The starting design is an 86-residue helical minibinder that lays its first two helices against a STAS domain-containing protein from Planctomycetota. Nothing was tested in the laboratory: all structures and effects on binding are a model's predictions.

Target sequence: MLAIAPGWELEVDRGPGWLLAKLKSGDVNASDTPPLADELWSMLERHFVYRVVLDLDEIELLHSYLLGQLVLLDKRVREHGGMMRLCGLSSFNQRVLRLHGLDVRFPTYGDLEEAVMGFSRKPR

Starting design: DKLLQRYIQIDLRHLGRLFRRYRDRKASDDDDDEDAEDIKDFIVAAFKAVLDLISELLASSGSSSELRALARRARRYYREFLEALR

This is the structural model for those sequences.
Amino acid sequence: MLAIAPGWELEVDRGPGWLLAKLKSGDVNASDTPPLADELWSMLERHFVYRVVLDLDEIELLHSYLLGQLVLLDKRVREHGGMMRLCGLSSFNQRVLRLHGLDVRFPTYGDLEEAVMGFSRKPR
Amino acid sequence: DKLLQRYIQIDLRHLGRLFRRYRDRKASDDDDDEDAEDIKDFIVAAFKAVLDLISELLASSGSSSELRALARRARRYYREFLEALR
Repeated sequence: MLAIAPGWELEVDRGPGWLLAKLKSGDVNASDTPPLADELWSMLERHFVYRVVLDLDEIELLHSYLLGQLVLLDKRVREHGGMMRLCGLSSFNQRVLRLHGLDVRFPTYGDLEEAVMGFSRKPR
Repeated sequence: DKLLQRYIQIDLRHLGRLFRRYRDRKASDDDDDEDAEDIKDFIVAAFKAVLDLISELLASSGSSSELRALARRARRYYREFLEALR
């Protein structure tokens, strides 16, 4: 468990070829500006892994600041030949992604196992 | 939809803070920050998405005084942000 800002924590595990992270938000007084991209990037570099699954099942509202952090992290991991996958999104937060035009950019899955396996790939 | 209106209220607060962070960085910032440019483009897109959603709610569910006030605040923030961009 890693505290990354007031009211924000990352629960991080190592999977086969992946960093598995769950973002936790503990109260209404949580910081408006958690440095999610920088903190996850530091963990990726520390583990020499550039493939990350971010579990968002505890996030009630995926507001624009958080989405901006995901955009920054996605750019950074792609620049290093990696990728970011999301899982655990509520139907409302899935709608939020679509409203921002990010649903195609961020591969999303039902849970961690599906995200690691990549079962949502489109046929060719 | 009450859930969508709640989302807009919360998101607009976070967009406002993101805008102020960007503006403050520009006033004292190093111009070589490529991450700042990505954030700028995202902020523009996010404001447009919020304004489109508010317009949709005004058209479909009628205009409450709260929703109209939210629309005015969102439009004001967007103008201020665009002026900061030049």

On binder helix 1, Y7 rests against target L61, F92 and V96, while D11 hydrogen-bonds to target S64. On helix 2, F42 covers target S64, L67, G68 and V71, and D35 and D38 pair with target R76 and K75. Residues belong to the binder unless marked as the target's. Each mutant is made from, and compared with, the working design, meaning the best so far.

What does R21K+D38E+F42K do to the starting design?

Prediction: Computed binding goes down. Originally, R21 hydrogen-bonds to target Y65, D38 pairs with target K75, and F42 lies on a largely nonpolar patch. The mutant cannot be placed reliably. Lysine on that patch is the likeliest cause, though the two conservative mutations may contribute.

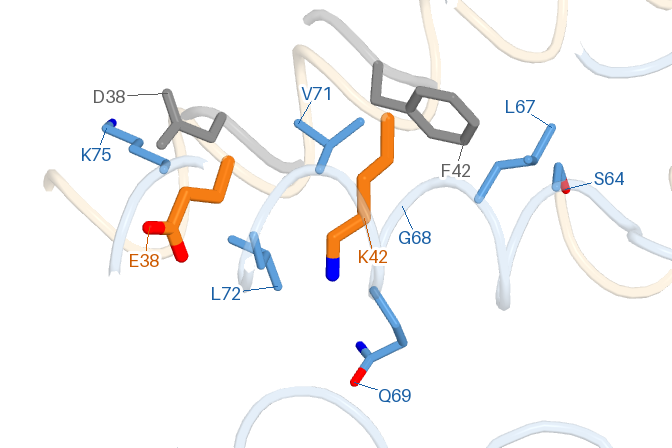
F42K and D38E near target L67, V71 and K75, with old side chains gray, new ones orange and target residues blue. These views use one predicted model apiece and draw its polar contacts as dashes; only those that persist from model to model count as bonds in the text.

How does H14A, on helix 1, fare?

Prediction: It scores far above the start and becomes the working design. Histidine touches target D32 and H63, whereas alanine sits against target H63 and Y65. I10 also gains target H63, and R17 reaches target T33 and the target D32 backbone. The smaller side chain probably lets the helix settle more snugly.

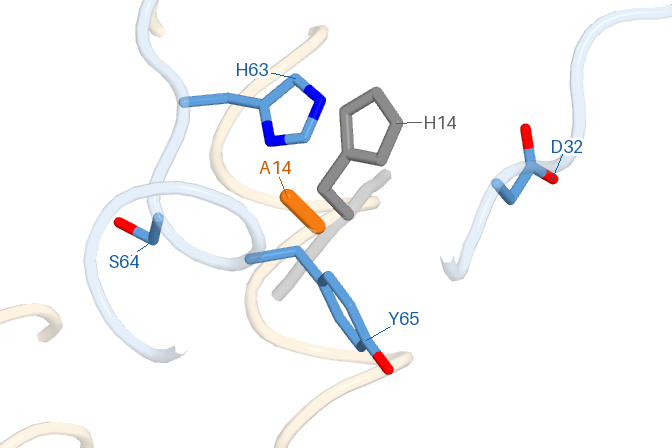
H14A beside target D32, H63, S64 and Y65.

What follows from D52I, on helix 2?

Prediction: Predicted binding is improved, and the mutation is kept. Aspartate has no lasting partner, while isoleucine grazes target L99. Helix 1 contacts also rearrange, with Y7 gaining a hydrogen bond to the target L62 backbone. Removing a charge beside a leucine may help, but so light a touch hardly explains the gain.

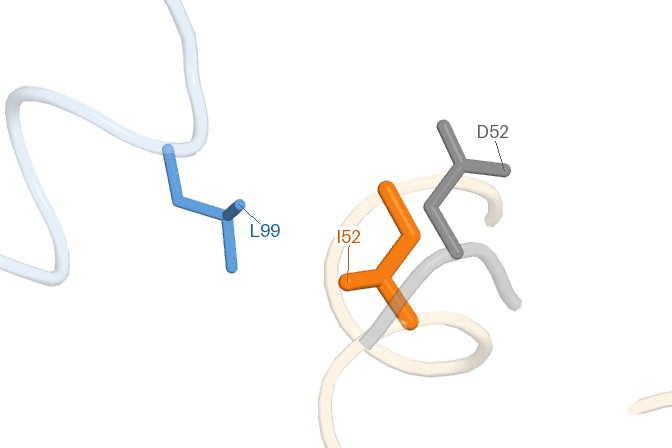
D52I beside target L99.

How does R6E+D11V+R17F compare?

Prediction: This is a far poorer predicted binder. In the working design, R6 pairs with target E60, D11 hydrogen-bonds to target S64, and R17 to the target T33 backbone. No dependable pose emerges for the mutant. Charge repulsion and lost hydrogen bonds are plausible causes, but their shares cannot be separated.

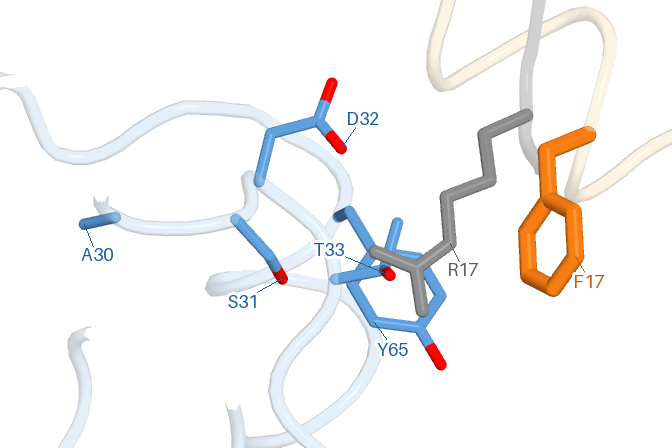
R17F near target D32, T33 and Y65.

What is the effect of D31S, in a binder loop?

Prediction: Predicted binding is essentially unchanged, so D31 stays. Neither aspartate nor serine holds a contact with the target, which suggests that this charge matters little.

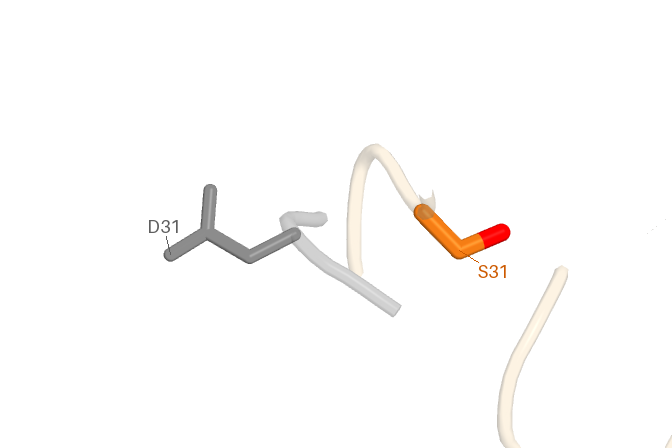
D31S, with the old binder laid onto the new pose and no target residue close enough to draw.

What happens with F42D?

Prediction: It is predicted to destabilize the complex severely. The phenyl ring fits among target S64, L67, G68, V71, H100 and L102; with aspartate, the binder's placement becomes uncertain. A short, charged group is probably costly to bury here and leaves the patch poorly covered, consistent with the earlier mutant containing F42K.

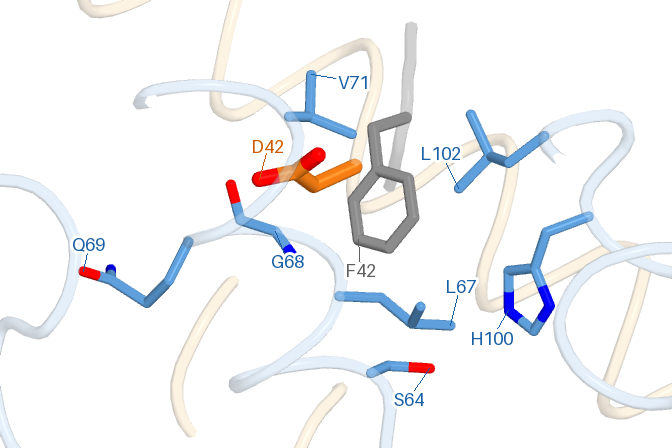
F42D laid onto the earlier design's pose, near target L67, V71, H100 and L102.

Where does L3F, at the start of helix 1, rank?

Prediction: It scores about level with the working design and is not kept. Leucine touches target L61 and F92. Phenylalanine adds target E60, but R6 loses target L61, so the changes may offset each other.

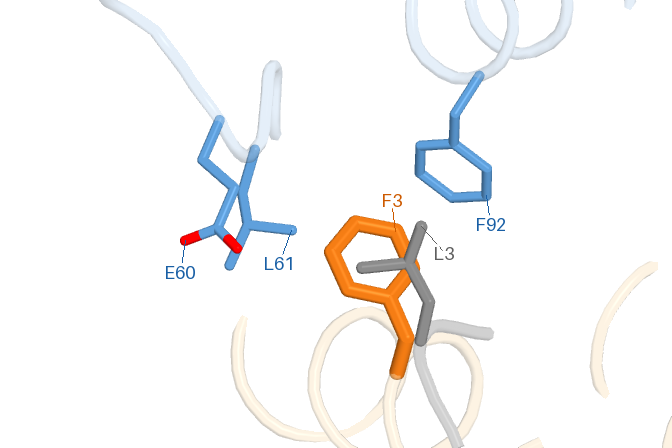
L3F beside target E60, L61 and F92.

And L51F, on helix 2?

Prediction: Computed binding holds steady, and L51 remains. Neither side chain engages the target consistently, so the ring seems to have nothing to add. L18 loses its contact with target S64 at no evident cost.

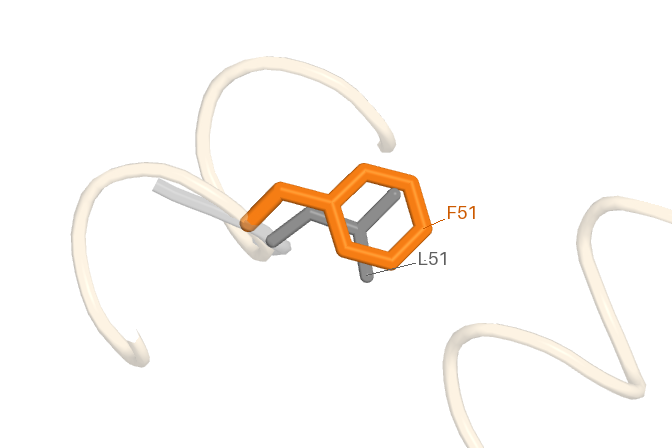
L51F, with no target residue near enough to show.

What comes of Q5M+R17T+R21Q, all on helix 1?

Prediction: Computed binding goes up, and all three join the working design. Position 5 has no regular target contact before or after. The arginines give up hydrogen bonds to target T33 and Y65, while T17 and Q21 still lean on target Y65. Shorter, neutral side chains may suit that ring's surroundings, but no single mutation can be credited.

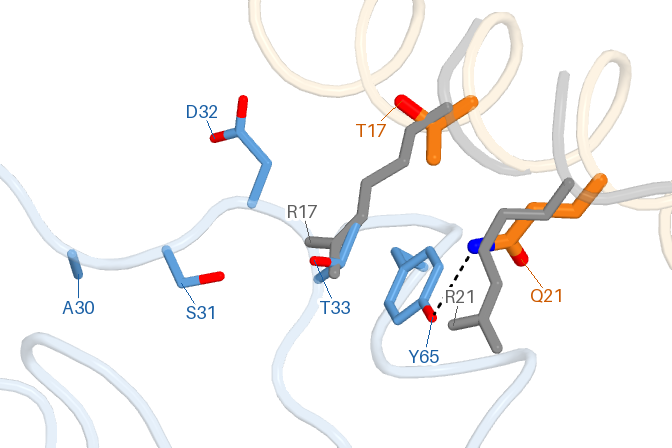
R17T and R21Q near target D32, T33 and Y65.

How does the complex respond to L18F+D35Y+A46N?

Prediction: Predicted binding is greatly reduced. F18 keeps leucine's partners, target S64 and Y65. Y35 loses aspartate's contact with target L72 and its salt bridge to target K75. Where A46 only brushes target S64 and H100, N46 hydrogen-bonds to that histidine. The lost salt bridge, or crowding by the larger residues, may outweigh the new bond.

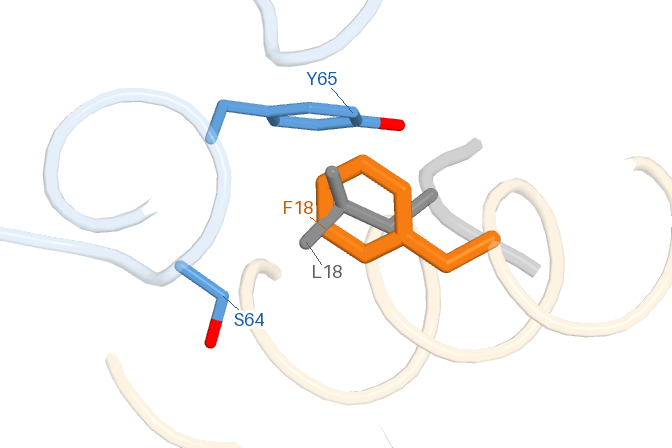
L18F beside target S64 and Y65.

What does E34W, on helix 2, do?

Prediction: It scores about the same, so E34 stays. Glutamate hydrogen-bonds through its backbone to target K75 but lies near the like charge of target E79. Tryptophan instead rests on target L72, while D35 loses that leucine and D38 trades target K75 for target R105. Gains and losses appear to balance.

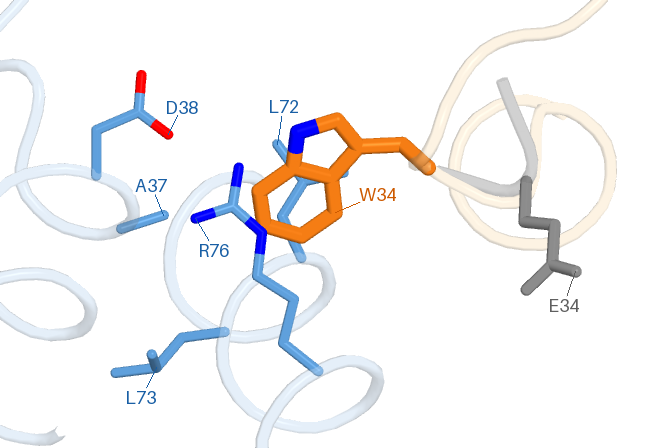
E34W near target L72, L73 and R76, with the old binder laid onto the new pose.

How does Y7F+A14V+A49D turn out?

Prediction: The mutant scores below the working design. Lacking the hydroxyl, F7 loses the hydrogen bond to the target L62 backbone, though it keeps target L61, F92 and V96. V14 adds target D32 to alanine's contacts. D49 loses target H100 and puts a charge against target L99, which L53 no longer touches. Any of the three could be responsible.

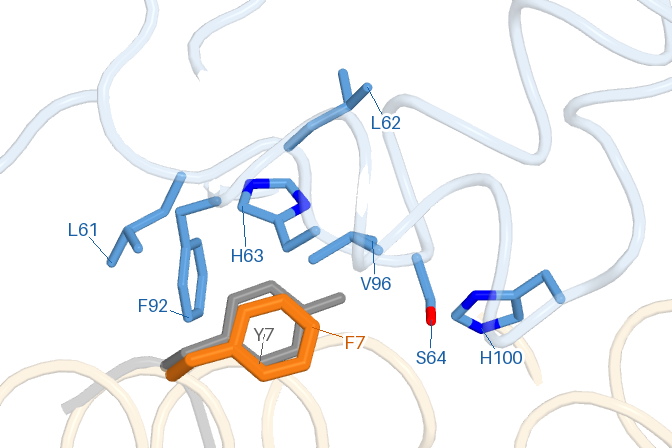
Y7F among target L61, L62, H63, F92 and V96.

What about I10V, on helix 1?

Prediction: Computed binding hardly moves, and I10 is retained. Valine keeps isoleucine's contact with target H63 and adds target L61, which L3 and R6 lose. Either branched side chain seems adequate.

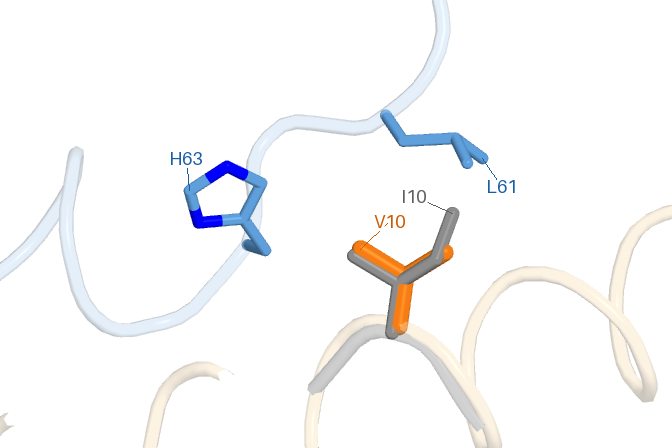
I10V beside target L61 and H63.

How does L67A, on the binder's third helix, compare?

Prediction: It is an equally good predicted binder, more or less, and is not adopted. Neither leucine nor alanine makes lasting contact with the target. I52 settles against target L99, without apparent benefit.

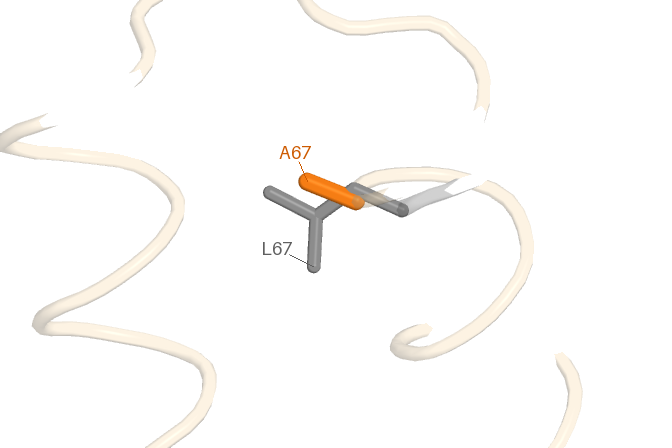
Binder mutation L67A, with no target residue within drawing range.

What results from D11S+A14G+L15M?

Prediction: These mutations are predicted to destabilize the complex. S11 preserves the hydrogen bonds to target S64, and M15 touches that serine as leucine does. G14 merely skims target T33 and Y65, losing alanine's fit against target H63, S64 and Y65. The missing methyl and glycine's low helix propensity offer an explanation, though A14G is not tested alone.

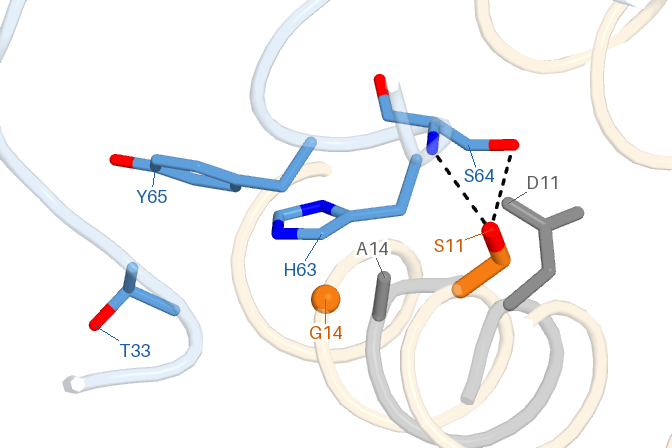
D11S and A14G near target T33, H63, S64 and Y65.

What does L3F do now that the working design carries Q5M+R17T+R21Q?

Prediction: Predicted binding is again about unchanged, and L3 stays. The ring adds target E60 to leucine's partners, target L61 and F92, this time with no loss elsewhere. The extra contact therefore seems to be worth little.

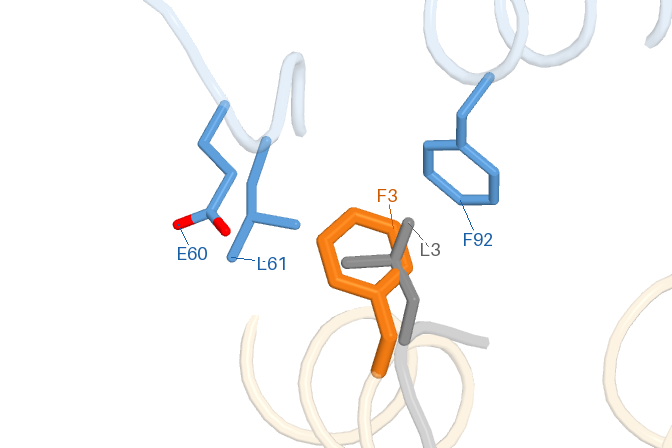
L3F next to target E60, L61 and F92.

Where does R6D+Q21T+A46Y land?

Prediction: It scores far below the working design. Beforehand, R6 pairs with target E60, Q21 touches target Y65, and A46 lies just within reach of target S64 and H100. The mutant has no trustworthy pose, so repulsion at position 6 and crowding at 46 remain inferences.

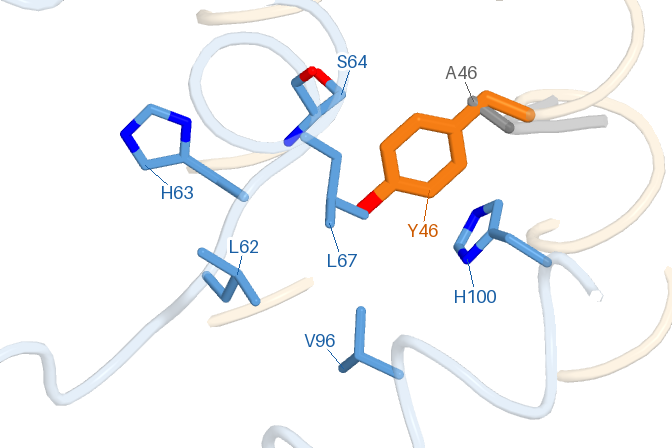
A46Y near target S64, L67, V96 and H100.

The best design overall carries Q5M+H14A+R17T+R21Q+D52I. It is a far better predicted binder than the start, with a confidently modelled interface.

Final design: DKLLMRYIQIDLRALGTLFRQYRDRKASDDDDDEDAEDIKDFIVAAFKAVLILISELLASSGSSSELRALARRARRYYREFLEALR

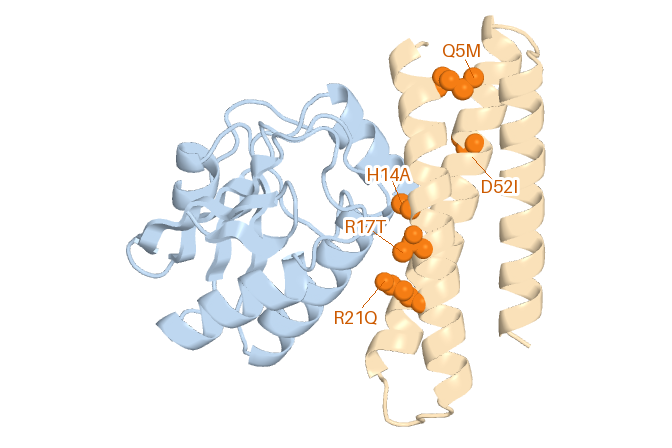
The whole final complex, with the target pale blue, the binder pale orange and side chains that differ from the start as orange spheres.

For this target, the predictions favor phenylalanine at binder position 42, covering the patch around target L67, G68 and V71, and alanine at 14, close against target H63 to Y65. Single mutations support both choices, as well as isoleucine over aspartate at 52, near target L99.

Less directly, contacts and combined mutations favor tyrosine at 7 for the target L62 backbone, a hydrogen-bonding residue at 11 for target S64, and modest neutral side chains at 17 and 21 beside target Y65. They also point to complementary charges: arginine at 6 for target E60, and acids at 35 and 38 for target K75.

Above all, the predictions argue against charge at 42. Acids at 6 or 49, larger residues at 46, and glycine or valine at 14 are also suspect, though each appears only alongside other mutations. The substitutions tried at 3, 10, 31, 34, 51 and 67 make little difference to computed binding.